# Antibody variants against large ribosomal subunit protein uL18

The target, large ribosomal subunit protein uL18: MSITTPEQRRLKRRRRVRAKVRGTAERPRISVFRSNRGIAAQLVDDDAGRTLAAVQWTEPELRELKKAEQSTKAGELLAQRAKAAGIERAVFDRGGYQYHGRVKAFADGVREGGIAV

The starting Fv, with heavy (HC) and light (LC) chains each numbered sequentially: VH: EVQLVQSGAEVKKPGSSVKVSCKASGGSFRDSRISWVRQAPGQGLEWMGAIVIRPDKANYAQKFQGRVTITADESTSTAYMELSSLRSEDTAVYYCARGLIFAFYFDYWGQGTLVTVSS VL: NFMLTQPHSVSESPGKTVTISCTRSSGSITLTGVQWYQQRPGSAPTTVIYENSKRASGVPDRFSGSIDSSSNSASLTISGLKTEDEADYYCQSFDASTKSFIFGGGTKLTVL

A model of the two together, with the target as the first chain:
């Protein structure tokens, strides 16, 4: 097996970003996962070792949307879940993905939902 | 299973204050948001505000801002709603309702507390 | 805040099906979803549908919820109506801009 495939390089980048990005209950970490099928994300409190909330493209509200629109709406939904809990800001962890395309659309949706990233 | 038990009915004079308690048992109080919802006689449900237990943060509907204070005591698993400067229009049944802090819905409701404001 | 509009009353015969609508005045109804609460006379509300279509524990499967994004509305459908279904029904959604929980005006269901 090749030592450094594109996916293996992404995982290495993810480990580096993760080491520098830490979420708290008041400013949780948004952890993004992207696959060919869709986007998912988690709202994480690293101090407590807890996933506080999540969003997945398979949710009924999202799964019939086109992928770009789906990414934006997923970001908005996660942000609205955060706002229900009184969270105003989060730290964005793009998971070693490049900041464009669906990851950028997701982040834009989080900001549209009113969470400072 | 969560159960919410509220304090008893109260009769108050205009200009006074009332404080209603809501004791939770079962479930995780610290992962909860406790909302207060009132219902005037013959009327619909009206959300007044809520407190997220951790980080102990309350927010209020604009209509009640300045008159309502929502607090909680994690050690007794009890939330409180205090409404000041009471008027006859504040006569209502006051409910507490719980949801998990990221949920957009209430999963458990208290039995309600009738507050009557009369001169 | 947005408004949620419900019919004031609906009625239908036992064994039949009724649908109660809930229309949101601004912003999309789909993202934060819609909840439905049942309130029998003299009782506290109870949750029957949450997150658009999920039934709360103990709620019979003749209760169903749905969303229509094109009309920006939600629906509560009760099939096989029973006299015990006679109650007030409220829809509810979340307004993230004000962090407020918004209720519809309520619908009185009469089972004739």
């Amino acid at each position: 097996m090749s030592i450094t495939t594109p996916e293996q390089r992404r995982l290495k980048r993810r480990r580096r970003v993760r080491a520098k990005v830490r979420g708290t209950a008041e400013r949780p970490r948004i952890s993004v996962f992207r696959s060919n099928r869709g986007i998912a994300a988690q709202l994480v409190d690293d101090d407590a070792g807890r996933t506080l909330a999540a969003v997945q493209w398979t949710e009924p509200e999202l799964r019939e949307l086109k992928k770009a629109e789906q990414s934006t709406k997923a970001g908005e939904l996660l942000a609205q879940r955060a706002k229900a809990a009184g969270i105003e800001r989060a730290v964005f962890d793009r998971g070693g993905y490049q900041y464009h395309g669906r990851v950028k659309a997701f982040a834009d949706g989080v900001r549209e939902g009113g969470i400072a990233v | 299973e969560v159960q919410l038990v509220q304090s008893g009915a109260e009769v108050k004079k205009p200009g006074s204050s009332v404080k209603v308690s809501c004791k939770a048992s079962g479930g995780s109080f610290r992962d909860s948001r406790i909302s207060w919802v009132r219902q005037a006689p013959g009327q619909g449900l009206e959300w007044m505000g809520a407190i997220v237990i951790r980080p102990d943060k309350a927010n209020y509907a604009q209509k009640f801002q300045g008159r309502v204070t929502i607090t909680a005591d994690e050690s007794t698993s009890t939330a409180y709603m205090e409404l000041s400067s009471l008027r006859s229009e504040d006569t209502a049944v006051y409910y507490c309702a719980r949801g998990l802090i990221f949920a957009f819905y209430f999963d458990y409701w208290g039995q309600g507390t009738l507050v009557t404001v009369s001169s | 805040n947005f408004m949620l509009t419900q019919p004031h009353s609906v009625s239908e015969s036992p064994g039949k099906t009724v649908t109660i609508s809930c229309t949101r005045s601004s912003g999309s109804i789909t993202l934060t979803g819609v909840q439905w609460y049942q309130q029998r006379p003299g009782s506290a509300p109870t949750t029957v549908i949450y997150e658009n279509s999920k039934r709360a524990s103990g709620v019979p499967d003749r209760f169903s919820g749905s969303i229509d994004s094109s009309s920006n509305s939600a629906s509560l459908t009760i099939s096989g109506l029973k006299t015990e279904d006679e109650a007030d029904y409220y829809c509810q959604s979340f307004d993230a801009s004000t962090k407020s929980f918004i209720f519809g005006g309520g619908t009185k269901l009469t089972v004739l």

All structures and binding effects described here were predicted by computation, and none was measured.

## Round 1: Aspartate in place of LC Leu31

LC Leu31, in CDR-L1, lay against Glu76, Leu77 and Gln80 of a target helix. Aspartate here was computed to be strongly unfavorable, and the starting design remained the parent. No reliable binding geometry emerged. The short carboxylate probably gave up nonpolar contact while bringing negative charge toward target Glu76.

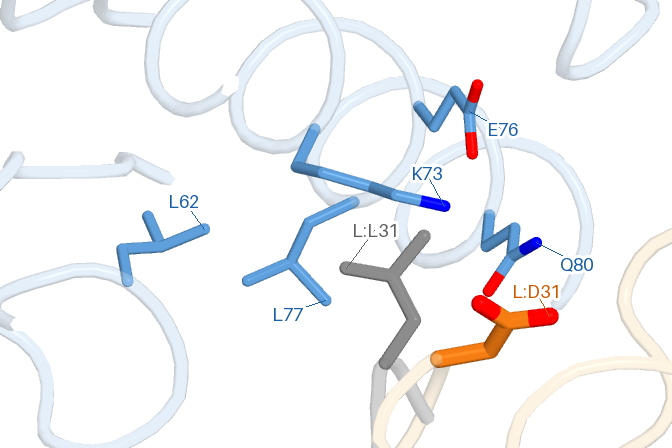
Aspartate (orange) in place of LC Leu31 (gray), overlaid on the parent's pose, with target Glu76, Leu77 and Gln80 in blue. Throughout, dashed lines are the polar contacts of just the one model drawn; the text goes by what most predictions agree on, which may be fewer bonds.

## Round 2: Alanine in place of HC Val52

HC Val52, in CDR-H2, rested on target Ala85. The alanine variant was far inferior by the score and was set aside. It could not be placed on the target with confidence, perhaps because a lone methyl group failed to reach so small a partner.

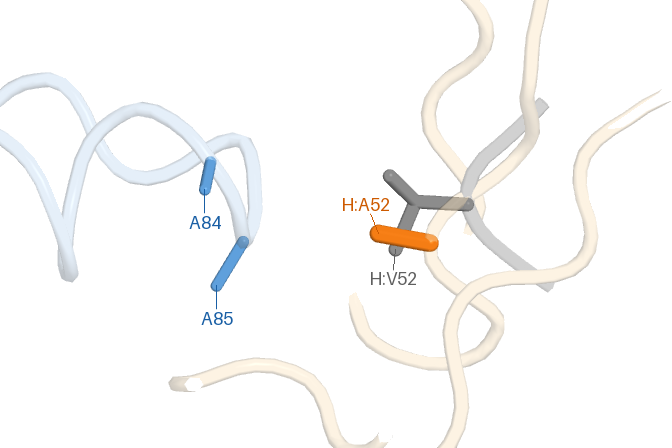
Alanine in place of HC Val52, with target Ala84 and Ala85.

## Round 3: Glycine in place of LC Ala96

LC Ala96, in CDR-L3, touched target Gln80. Glycine was predicted to stabilize the complex greatly, and this variant became the parent. The glycine backbone formed a hydrogen bond with target Lys83. Removing the methyl group may have let the loop approach the helix more closely or adopt a conformation less accessible to alanine.

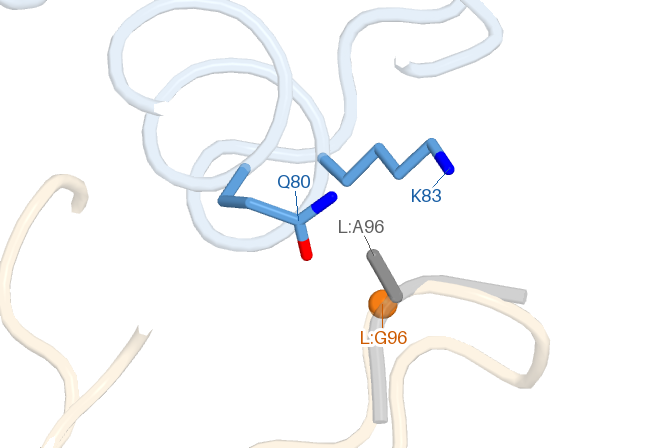
Glycine in place of LC Ala96, with target Gln80 and Lys83.

## Round 4: Methionine in place of HC Ile101, glutamate in place of HC Phe102

In CDR-H3, HC Ile101 contacted target Leu52 and Ala85 and shared a backbone-to-backbone hydrogen bond with the latter. HC Phe102 lay against target Ala53. Together the changes had a positive predicted effect, and both were carried forward.

Methionine preserved the contacts of isoleucine, while glutamate stayed against target Ala53 and added a hydrogen bond to the backbone of target Ala54. That bond or the flexibility of methionine could have helped, but neither change was tested alone.

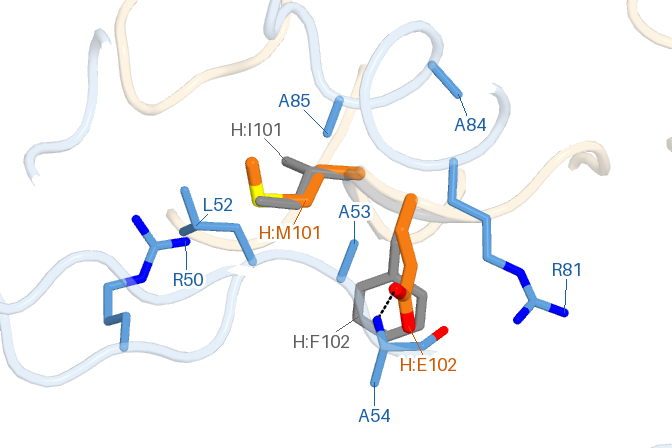
Methionine in place of HC Ile101 and glutamate in place of HC Phe102, with target Leu52, Ala53, Ala54 and Ala85.

## Round 5: Leucine in place of LC Phe94

LC Phe94, in CDR-L3, covered target Lys83 and Ala84. Leucine was predicted to destabilize the complex severely and was not kept. The binding mode became uncertain, suggesting that hydrophobicity alone could not replace the reach and flat face of the ring.

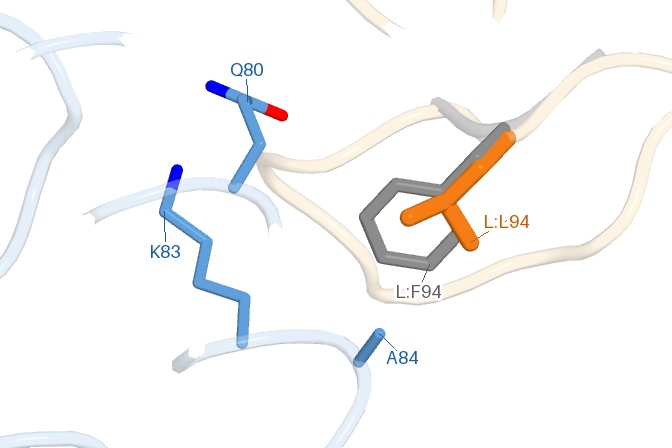
Leucine in place of LC Phe94, overlaid on the parent's pose, with target Lys83 and Ala84.

## Round 6: Glutamine in place of HC Phe104

HC Phe104, in CDR-H3, nestled among target Leu77, Gln80, Arg81 and Ala84. The predicted effect of glutamine was strongly negative, so phenylalanine stayed. No dependable model of the complex resulted. A flexible amide was probably a poor match for the nonpolar portions of these helical side chains.

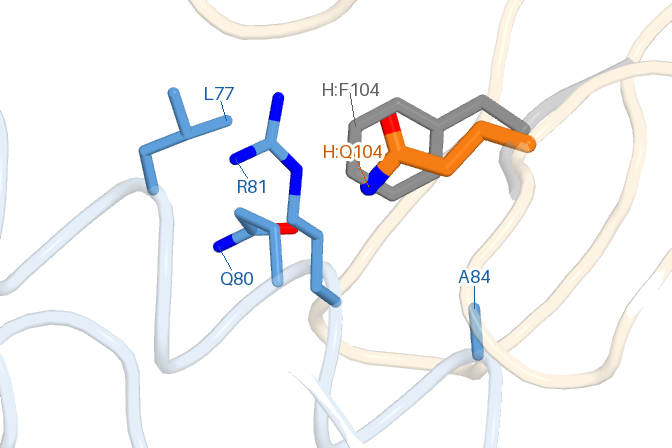
Glutamine in place of HC Phe104, overlaid on the parent's pose, with target Leu77, Gln80, Arg81 and Ala84.

## Round 7: Tyrosine in place of HC Lys57

HC Lys57, in CDR-H2, engaged a target loop through a salt bridge to Glu88 and a hydrogen bond to the Gly86 backbone. By the score, tyrosine was far inferior, and the parent stood. The variant's placement was unresolved, plausibly because a neutral ring could not replace the charge pair.

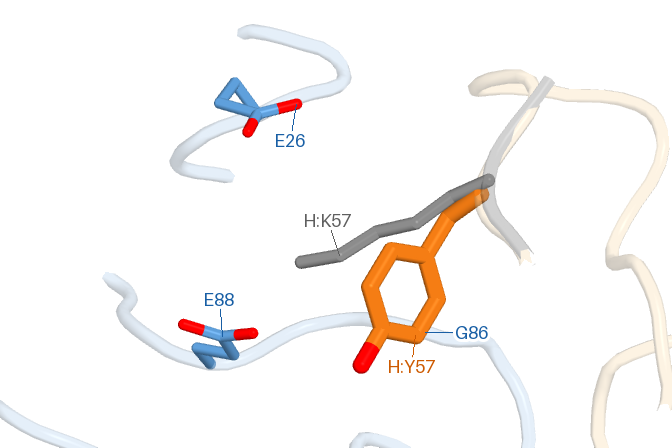
Tyrosine in place of HC Lys57, overlaid on the parent's pose, with target Gly86 and Glu88.

## Round 8: Threonine in place of LC Ser97

LC Ser97, in CDR-L3, only grazed target Lys83. Threonine was computed to be essentially neutral, and serine was retained. The contact remained marginal, so the extra methyl group apparently had little to engage.

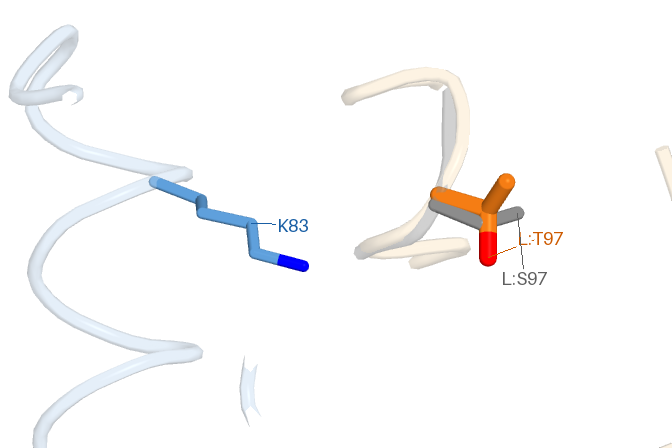
Threonine in place of LC Ser97, with target Lys83.

## Round 9: Glutamine in place of HC Arg30, tyrosine in place of HC Phe104

The backbone of HC Arg30, in CDR-H1, was hydrogen-bonded to target Arg50, while HC Phe104 met target Leu77, Gln80, Arg81 and Ala84. The pair of changes was computed to be highly unfavorable and was dropped. With no trustworthy pose and two changes at once, this round alone could not assign the loss to either.

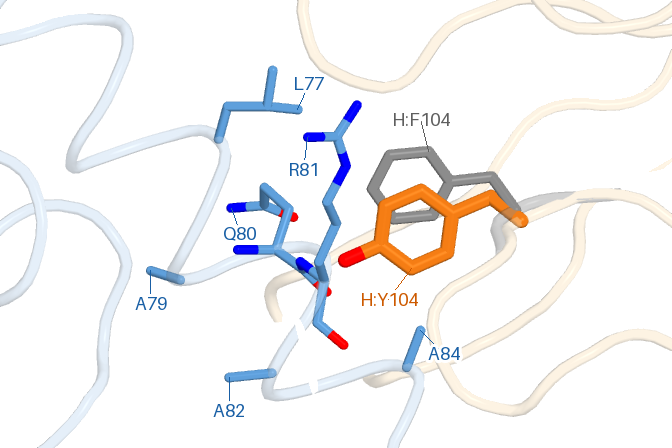
Tyrosine in place of HC Phe104, overlaid on the parent's pose, with target Leu77, Gln80, Arg81 and Ala84.

## Round 10: Tyrosine in place of HC Phe104

Tyrosine was next tried alone at HC Phe104, facing the same helical patch. It too was predicted to destabilize the complex greatly and was rejected. Again no convincing pose emerged, so the added hydroxyl was enough to account for a loss like that of round 9. It may have been crowded, or buried without a hydrogen-bonding partner.

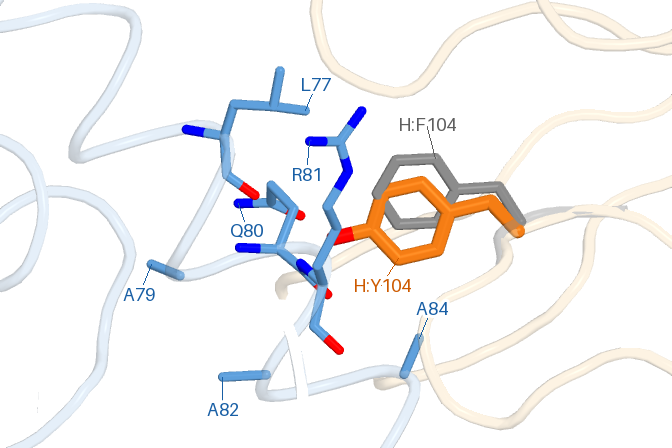
Tyrosine in place of HC Phe104, overlaid on the parent's pose, near target Leu77, Ala79, Gln80, Arg81, Ala82 and Ala84.

## Round 11: Valine in place of HC Pro55

HC Pro55, in CDR-H2, made only glancing contact with target Ala25, Glu26 and Ala85. The valine variant was superior by the score and became the parent. Valine settled against Ala25 and Gly86 in the target's loops, where its branched side chain probably filled space that the proline ring had left open.

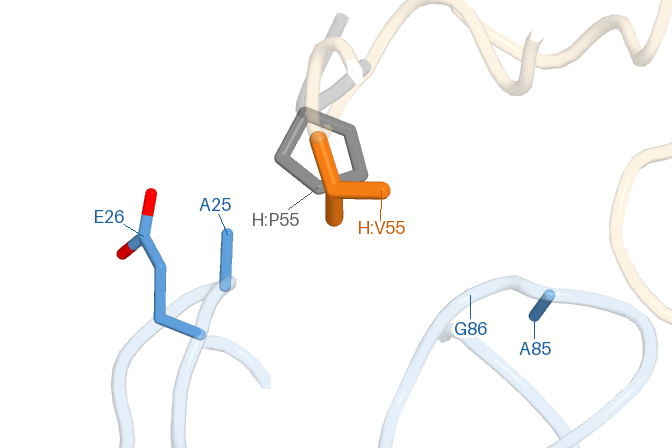
Valine in place of HC Pro55, with target Ala25, Glu26, Ala85 and Gly86.

## Round 12: Aspartate in place of HC Lys57, glutamate in place of LC Gly96

HC Lys57 paired with target Glu88, and the LC Gly96 backbone was hydrogen-bonded to target Lys83. These changes had a large negative predicted effect, and neither was kept. The new contacts could not be established. Aspartate may have repelled target Glu88, and glutamate may have crowded a site where glycine had outscored alanine, but their shares were unknown.

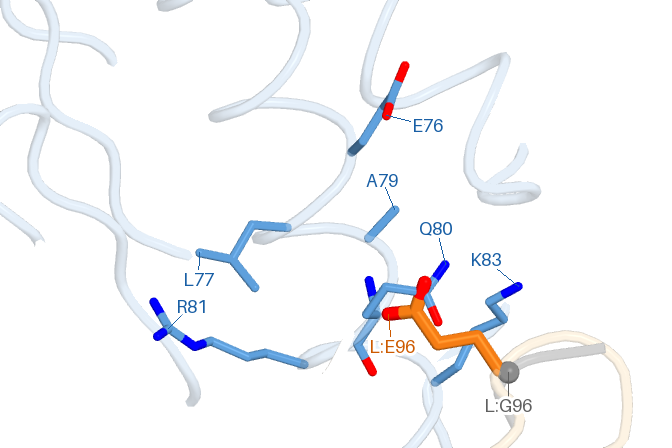
Glutamate in place of LC Gly96, overlaid on the parent's pose, with target Glu76, Gln80 and Lys83.

## Round 13: Threonine in place of HC Arg33, isoleucine in place of HC Met101

HC Arg33, in CDR-H1, donated a hydrogen bond to the backbone of target Ala84, and HC Met101 touched target Leu52 and Ala85. The double variant was far inferior by the score, leaving the parent unchanged.

Threonine scarcely reached target Ala84. Isoleucine kept the packing and backbone hydrogen bond with target Ala85 but lost target Leu52. Elsewhere, HC Val55 lost its packing against target Gly86, as did LC Lys99 against target Lys83, while HC Glu102 regained a bond to the target Ala54 backbone that had lapsed in the parent. Since earlier parents had accommodated isoleucine, losing arginine was a plausible cause, though an untested one.

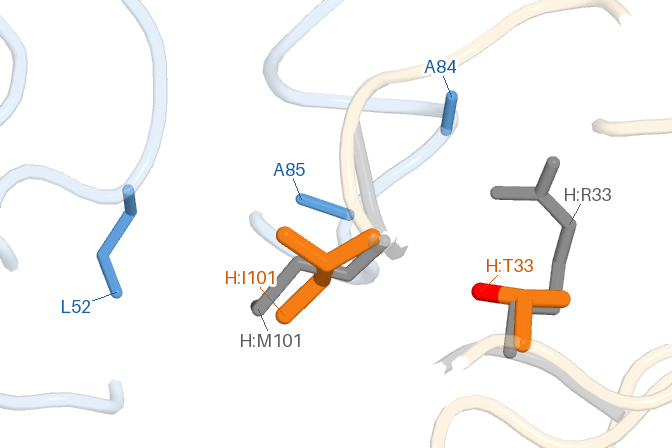
Threonine in place of HC Arg33 and isoleucine in place of HC Met101, with target Leu52, Ala84 and Ala85.

## Round 14: Arginine in place of LC Thr30, methionine in place of LC Leu31

In CDR-L1, LC Thr30 brushed target Glu61, and LC Leu31 lay against target Glu76, Leu77 and Gln80. The combined predicted effect was negligible, and the parent was retained. Arginine remained at the fringe of target Glu61 without forming a salt bridge. Methionine reproduced the contacts of leucine, presumably because it offered similar nonpolar bulk.

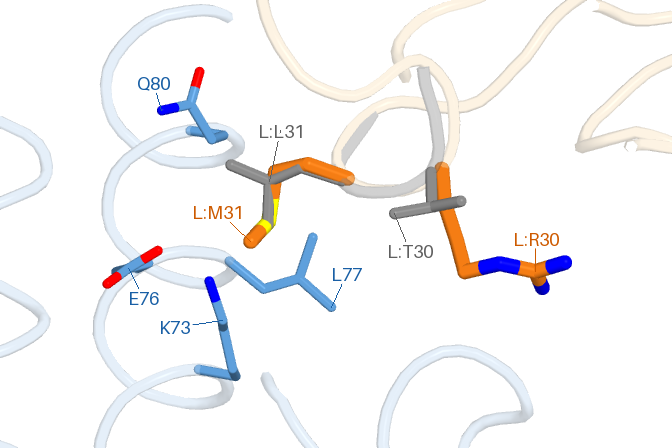
Arginine in place of LC Thr30 and methionine in place of LC Leu31, with target Glu76, Leu77 and Gln80.

## Round 15: Valine in place of HC Glu102

HC Glu102 rested on Ala53 in a target strand. Valine was computed to be unfavorable, so glutamate stayed. Valine still touched target Ala53, and the local contacts did not explain the result. HC Val55, however, no longer reached target Gly86, which may have reflected a small shift across the interface.

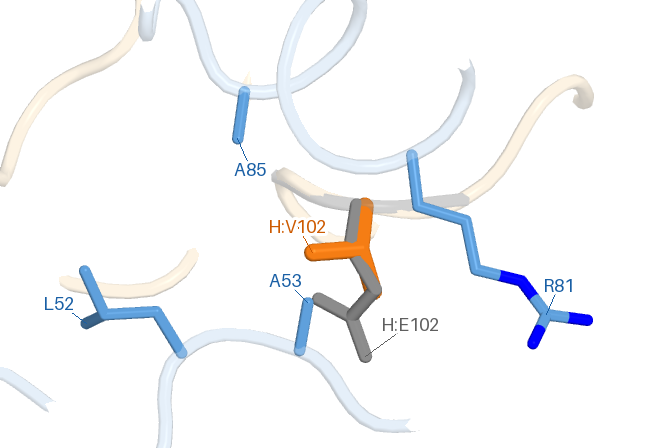
Valine in place of HC Glu102, with target Leu52, Ala53, Arg81 and Ala85.

## Round 16: Aspartate in place of HC Arg54

HC Arg54, in CDR-H2, lay against target Arg50, with the two positive charges close together. Aspartate was predicted to destabilize the complex sharply and was not adopted. Despite the complementary charge, no reliable arrangement was found. Arginines can stack against each other, and the much shorter aspartate may have lost that packing while meeting repulsion from target Asp45.

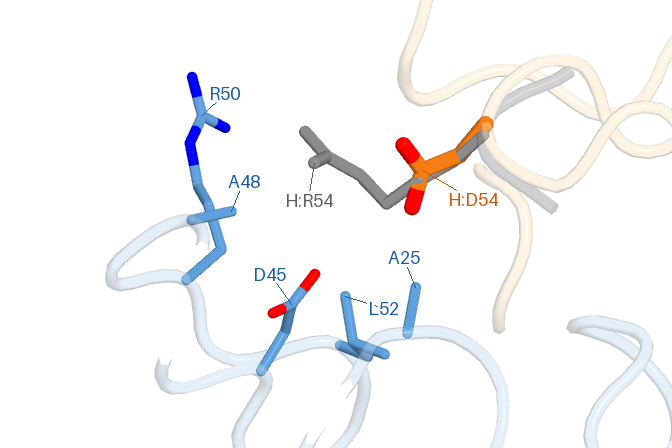
Aspartate in place of HC Arg54, overlaid on the parent's pose, with target Asp45, Ala48 and Arg50.

## The final design

The best design overall came from round 11: VH: EVQLVQSGAEVKKPGSSVKVSCKASGGSFRDSRISWVRQAPGQGLEWMGAIVIRVDKANYAQKFQGRVTITADESTSTAYMELSSLRSEDTAVYYCARGLMEAFYFDYWGQGTLVTVSS VL: NFMLTQPHSVSESPGKTVTISCTRSSGSITLTGVQWYQQRPGSAPTTVIYENSKRASGVPDRFSGSIDSSSNSASLTISGLKTEDEADYYCQSFDGSTKSFIFGGGTKLTVL

It carried glycine in place of LC Ala96, methionine in place of HC Ile101, glutamate in place of HC Phe102 and valine in place of HC Pro55. It was far superior to the start by the score, and its interface was predicted with confidence.

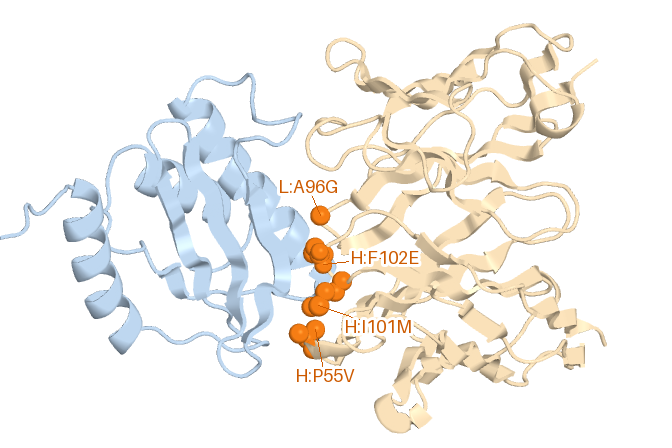
The final complex, with the target in pale blue, the binder in pale orange and side chains that differ from the start as orange spheres.

## What the predictions favored in a uL18 binder

The predictions favored close nonpolar packing along the target helix from Glu76 to Ala85. This meant phenylalanine at HC 104 and LC 94, valine at HC 52, and leucine at LC 31, where methionine was also tolerated in a paired change. Glycine suited LC 96, whose backbone bonded to target Lys83, and valine at HC 55 extended the packing to the adjoining loops.

Around this core, the preferred side chains were long and basic: HC Lys57 for target Glu88, HC Arg54 against target Arg50 and, less certainly, HC Arg33 for the target Ala84 backbone. Beside the target strand, HC Met101 and HC Glu102 were favored as a pair, and glutamate outscored valine.

The predictions argued against shrinking the core side chains, adding even a hydroxyl to HC Phe104, placing an acid at LC 31, or reversing the charge of HC Arg54 merely because its neighbor on the target was also positive.